Side-chain replacements in a minibinder against a bacterial carrier domain-containing protein

The target is a bacterial carrier domain-containing protein.

Target sequence: MDTLGEIKKIIMELLDLEDDPITPDTYLIKELGAESIDLLELAVAINSRFKIAVKDEDIFLTRFRLYLTEATQKGMDNAPYIAGKYPHLTNGRIAEIITHISEGPQLKVKDLVSYITNQSKGA

Starting binder: STREELLALAERIMAKIGPGMTYYEQAVAYIRMLKLVEKGGMPPADYERLKAKVVPIVEELLREMN

Predicted complex (target, then binder):
């Protein structure tokens, strides 16, 4: 199964896109304009298509800033702490998100692929 | 009014959602109902109130799906 290809297909259908270039680095919110209801629908579609449990707060990184604040308050290194919360993300991706966190929502297509791959290993 | 008609439509659609449907079918039905009434012009305050009621239901259905 081509996980990236399937995700692109779902996103295009949900957001009514035709020829928009979608890459692993494409931002769902900042570039594609996904709203909260679109993300919820995407979670439902991913669960159904890939036969995996989807926790919307985990796949969409909704608590990322909260975890960053928690790490600081506990005196812990940010990346290892956040990696424990989001095991599907690499330390490199976590560092990238932290670097750009003040610029707006950071959710990328590749983050969905990473989540799906990680949840499939637990099956 | 358009408002009253859309609220009544939402209630009628939701009344048809039930255990004779899979969790996936129920979740999609709720989501499509929200998109339908928004596109139909439901006033934003009413839409946000309906969404606040429905989104937790969809999240519970998502937790129950396999």
């Amino acid at each position: 199964m081509d996980t990236l290809g399937e995700i692109k297909k779902i996103i295009m259908e949900l957001l009514d896109l035709e020829d928009d270039p979608i890459t692993p680095d494409t931002y769902l919110i900042k570039e594609l304009g996904a709203e909260s209801i679109d993300l919820l629908e995407l979670a439902v579609a991913i669960n159904s298509r890939f036969k995996i449990a989807v926790k919307d707060e985990d796949i969409f990184l909704t608590r990322f800033r909260l975890y960053l604040t928690e790490a600081t308050q506990k005196g812990m290194d940010n990346a290892p702490y956040i990696a424990g919360k989001y095991p599907h993300l690499t330390n490199g991706r976590i560092a990238e998100i932290i670097t750009h966190i003040s610029e707006g929502p950071q959710l990328k297509v590749k983050d969905l692929v990473s989540y799906i791959t990680n949840q499939s290993k637990g099956a | 009014s358009t408002r009253e008609e859309l609220l009544a439509l939402a209630e009628r659609i939701m009344a048809k959602i039930g255990p004779g449907m899979t969790y996936y079918e129920q979740a999609v039905a709720y989501i499509r109902m929200l998109k339908l009434v928004e596109k139909g012009g439901m006033p934003p305050a009413d839409y946000e109130r309906l969404k606040a009621k429905v989104v937790p239901i969809v999240e519970e259905l998502l937790r129950e799906m396999n």

All structures and outcomes here are computed predictions, and none has been tested by experiment.

Round 1. Problem: What happens to predicted binding if we make the replacement M65R in binder helix 3? Solution: It gets much weaker, and the starting design remains the baseline. M65 rests against target V44 and N47, whereas the arginine variant cannot be placed reliably on the target. A charged group probably suits the nonpolar surface of V44 poorly.

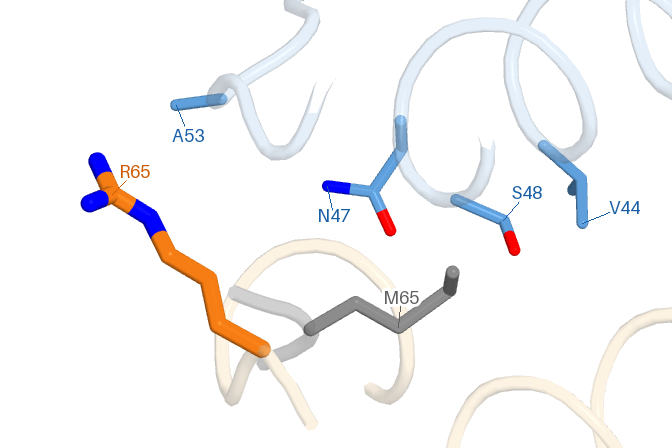
M65R beside target V44, N47, S48 and A53, with the old side chain in gray, the new one in orange and target residues in blue. Throughout, dashed lines are the polar contacts of just the one model drawn; a bond that most other predictions lack is treated as absent in the text.

Round 2. Problem: Would R49E, in helix 3, be considered an affinity-maturing change? Solution: No, predicted affinity stays about flat, and R49 is kept. Neither side chain makes a lasting contact with the target, which may be why even a charge reversal matters little.

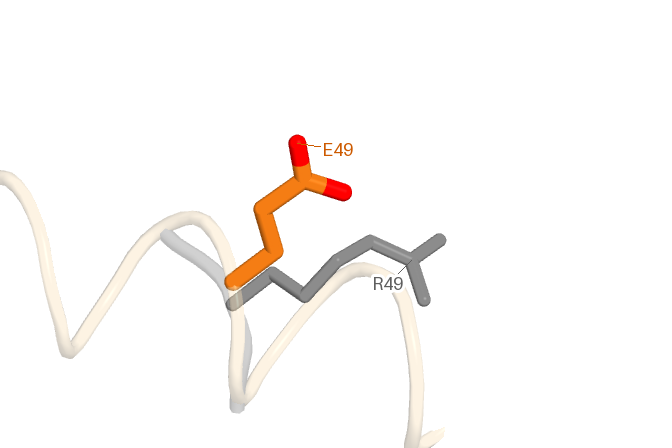
R49E, with no target residue near enough to be drawn.

Round 3. Problem: Is binding enhanced by K35R in helix 2 together with M65Q in helix 3? Solution: No, modelled binding is greatly diminished, and both are dropped. K35 lies against target I37 and forms salt bridges with target D38 and E41, while M65 covers target V44 and N47. The variant has no dependable bound arrangement. Losing methionine is a plausible cause given round 1, but the two effects cannot be separated.

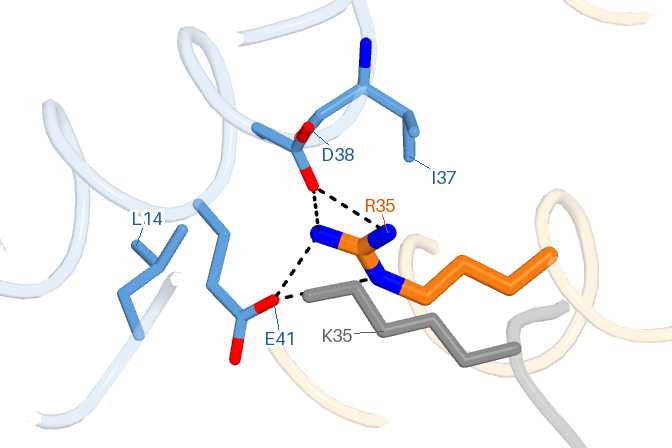
K35R with target L14, I37, D38 and E41.

Round 4. Problem: Does V58Y, in helix 3, sacrifice binding strength? Solution: Yes, a great deal of predicted strength is lost, so V58 stays. Valine sits against target L40, and with tyrosine no clear binding mode emerges. The large ring probably does not fit the space between the helices.

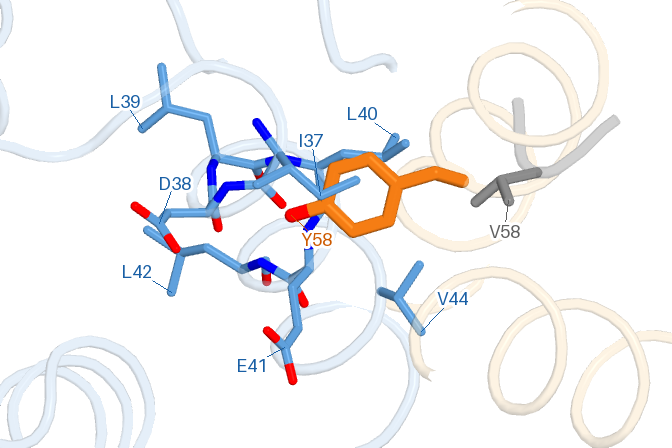
V58Y overlaid on the baseline's pose, with target I37, D38, L39, L40, E41, L42 and V44.

Round 5. Problem: What happens to binding if we go with E59L in helix 3? Solution: It is predicted to improve, and L59 enters the baseline. E59 holds a negative charge close to target D56, whereas leucine nestles against target L40 and D56. The gain likely reflects both relief of repulsion and added nonpolar contact.

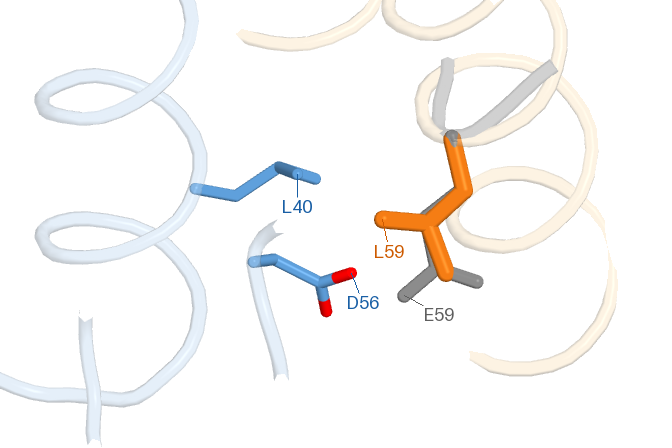
E59L with target L40 and D56.

Round 6. Problem: Would K51D, in helix 3, count as affinity maturation? Solution: No, it sharply erodes computed affinity, and K51 is retained. Lysine hydrogen-bonds to target S36, while aspartate finds no consistent partner. It is probably too short to reach, and its charge may be unwelcome on this acidic face.

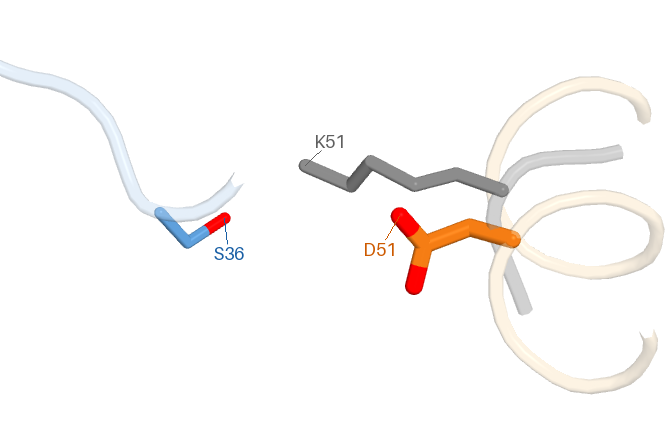
K51D with target S36.

Round 7. Problem: Is binding to the target enhanced by I31V in helix 2? Solution: No, predicted binding is much diminished, so I31 stays. Both side chains touch target I37, L40 and E41, so the contacts do not explain the loss. Valine, one carbon smaller, may fill the site less snugly.

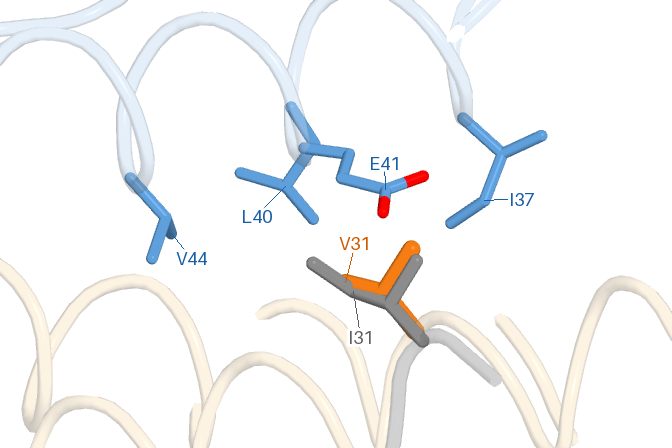
I31V with target I37, L40, E41 and V44.

Round 8. Problem: Does pairing R32H with E38K, both in helix 2, sacrifice binding strength? Solution: No, predicted strength improves, and both join the baseline. Position 32 trades a salt bridge with target E41 for a hydrogen bond. Position 38 goes from facing a like charge on target E35 to forming a salt bridge with it. Turning repulsion into attraction is a reasonable explanation, though neither replacement is tested alone.

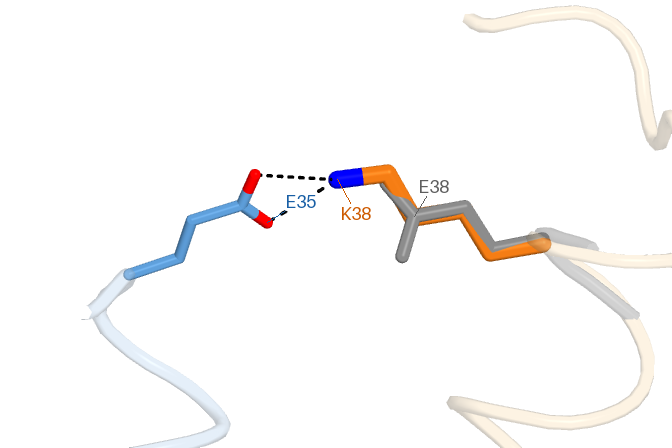
E38K with target E35.

Round 9. Problem: What happens to binding with A27W in helix 2? Solution: It is predicted to get far weaker, and A27 is kept. Alanine's methyl group meets target V44, but the tryptophan variant finds no convincing position on the target. The helices probably approach too closely here to admit a bulky ring.

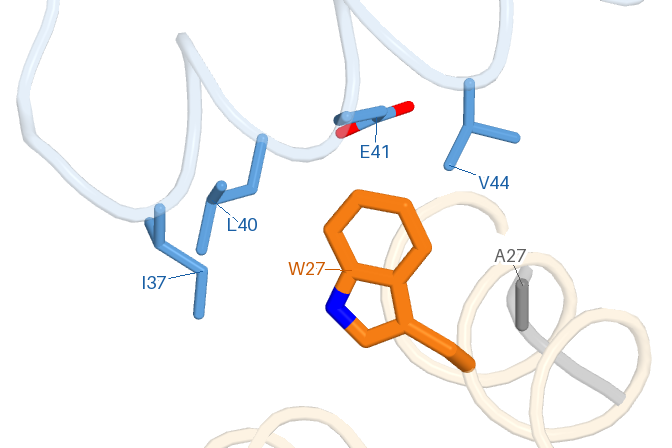
A27W with target I37, L40, E41 and V44.

Round 10. Problem: Would L62M, in helix 3, be an affinity-maturing change? Solution: No, modelled affinity is roughly level, and L62 remains. Leucine touches target A43, V44 and N47. Methionine keeps the first two, reaches target V54 and makes a backbone hydrogen bond with N47. Elsewhere, binder M65 picks up target S48 while binder L59 loses target D56, so gains and losses may cancel.

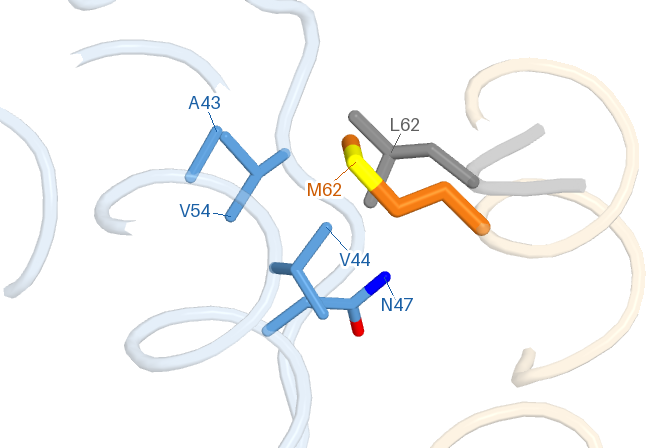
L62M with target A43, V44, N47 and V54.

Round 11. Problem: Is binding enhanced by L34K and K35L together in helix 2? Solution: No, predicted binding falls steeply, and neither is kept. L34 and K35 both lean on target I37, and K35 also pairs with target D38 and E41. After the swap, the binder's placement becomes uncertain. The positions of the charge and the nonpolar group seem to matter, although either replacement could be responsible.

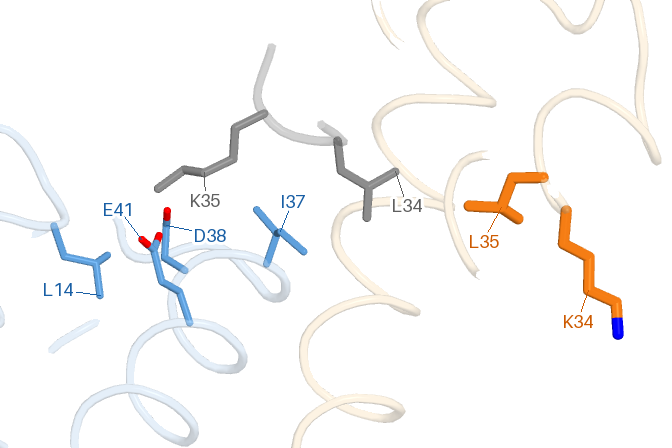
L34K and K35L overlaid on the baseline's pose, with target L14, I37, D38 and E41.

Round 12. Problem: Does Y24V, in helix 2, sacrifice binding strength? Solution: No, computed strength is roughly preserved, and the baseline keeps Y24. Tyrosine contacts target V44 and S48, while valine reaches only S48. Binder R63 gains a salt bridge with target D56, and binder L62 loses touch with target N47. The new bridge may offset the lost packing.

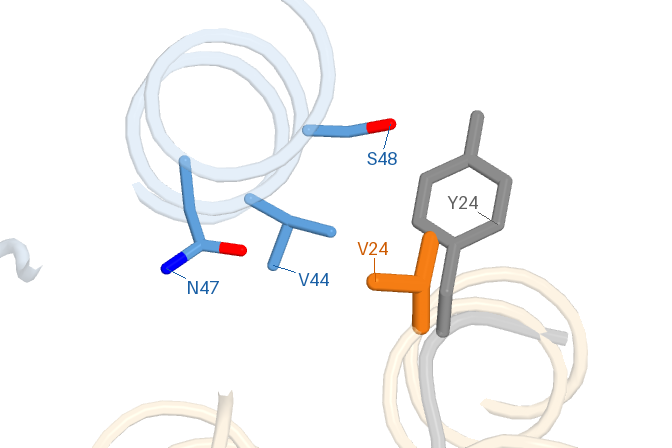
Y24V with target V44, N47 and S48.

Round 13. Problem: What happens to binding if we go with V28M in helix 2? Solution: Predicted binding improves, and M28 is carried forward. Valine only grazes target V44, whereas methionine lies across target E41, V44 and A45. The longer, flexible side chain appears to fill space that valine leaves open.

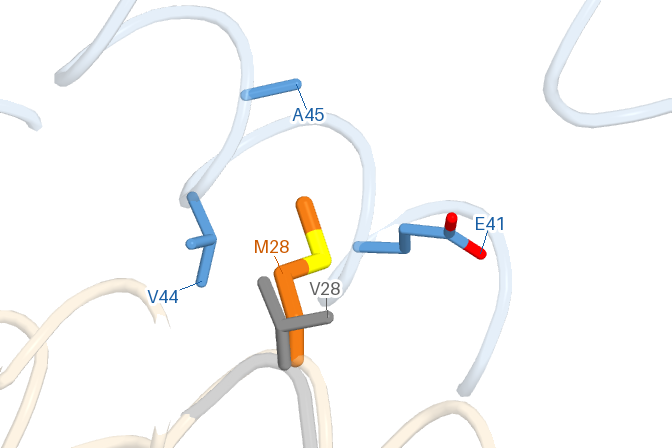
V28M with target E41, V44 and A45.

Round 14. Problem: Would V58I with M65E, both in helix 3, mature affinity? Solution: No, the pair erodes predicted affinity and is set aside. Position 58 still meets target L40, but E65 merely brushes target N47, where methionine covers both V44 and N47. Binder L62 also loses target A43 and V44, though binder N66 gains a hydrogen bond to the backbone of target V54. Reduced nonpolar contact may explain the decline, but neither replacement can be singled out.

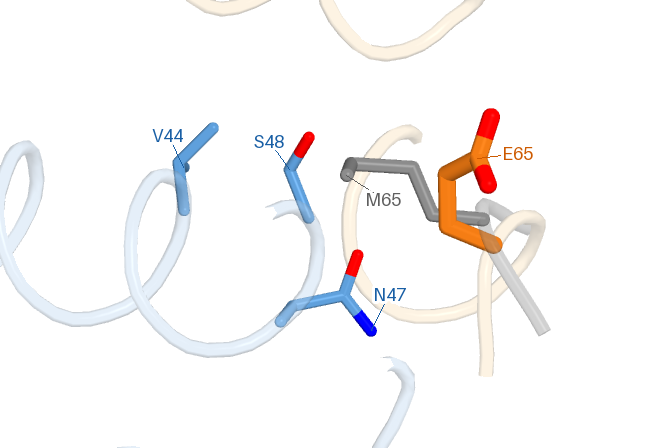
M65E with target V44, N47 and S48.

Round 15. Problem: Is binding to the target enhanced by L62F in helix 3? Solution: No, modelled binding is diminished, so L62 stays. Phenylalanine keeps leucine's contacts with target A43, V44 and N47 and adds V54. However, binder A27 loses target V44, and binder L59 loses target L40 and D56. The rigid ring may wedge the surfaces apart where flexible methionine can adapt.

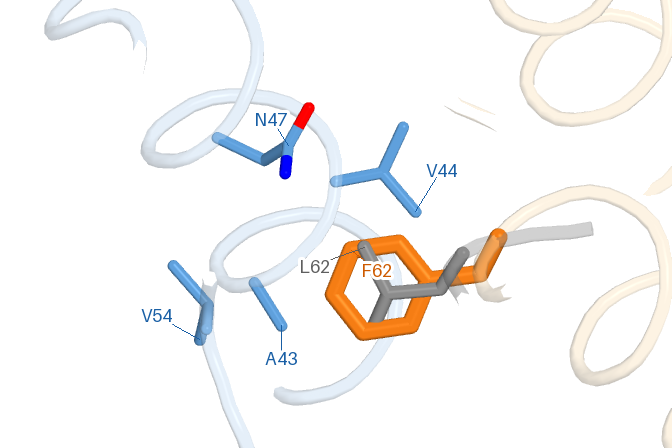
L62F with target A43, V44, N47 and V54.

Round 16. Problem: Does M28E, in helix 2, sacrifice binding strength? Solution: Yes, predicted strength drops, and M28 is retained. Methionine's packing against target E41, V44 and A45 gives way to a negative charge beside E41, and binder H32 loses its hydrogen bond to that residue. Repulsion and lost packing probably both contribute.

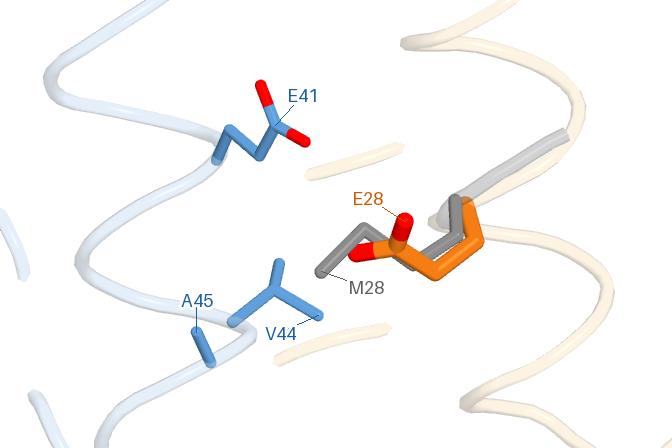
M28E with target E41, V44 and A45.

The best design of the series carries V28M, R32H, E38K and E59L. It is predicted to bind far better than the start, with a confidently modelled interface.

Final binder: STREELLALAERIMAKIGPGMTYYEQAMAYIHMLKLVKKGGMPPADYERLKAKVVPIVLELLREMN

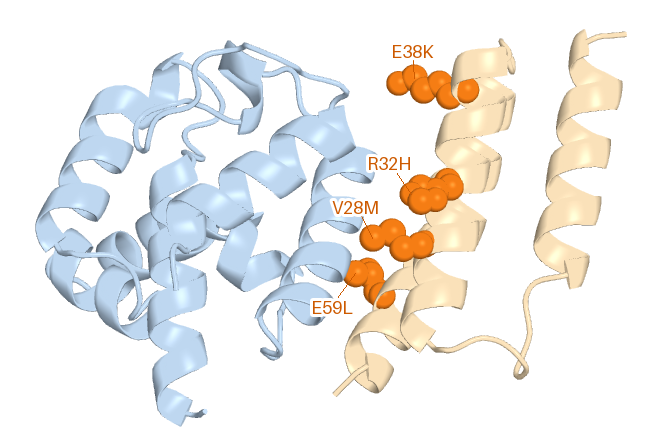
The final complex, with the target in pale blue, the binder in pale orange and side chains that differ from the start as orange spheres.

The predictions favor a binder whose helices 2 and 3 cover target I37, L40 and V44 with well-fitted nonpolar side chains. On helix 2, that means a small A27, a long, flexible M28 and isoleucine rather than valine at 31, with L34 alongside. On helix 3, V55, V58 and L59 gather around target L40, while L62 and M65 cover target V44 and N47. There is some latitude: binder position 62 accepts methionine, 24 accepts valine, and 49, outside the interface, tolerates a charge reversal.

Around this core, the predictions favor positive or hydrogen-bonding partners for a largely acidic rim. Binder K35 pairs with target D38 and E41, binder K38 with target E35, binder H32 with target E41, and binder K51 with target S36. The changes to avoid in the binder are aromatic rings at 27, 58 and 62, acidic side chains at 28, 51 and 59, and arginine at 65. Paired replacements also argue, less firmly, against glutamate at 38, glutamine or glutamate at 65, and swapping L34 with K35.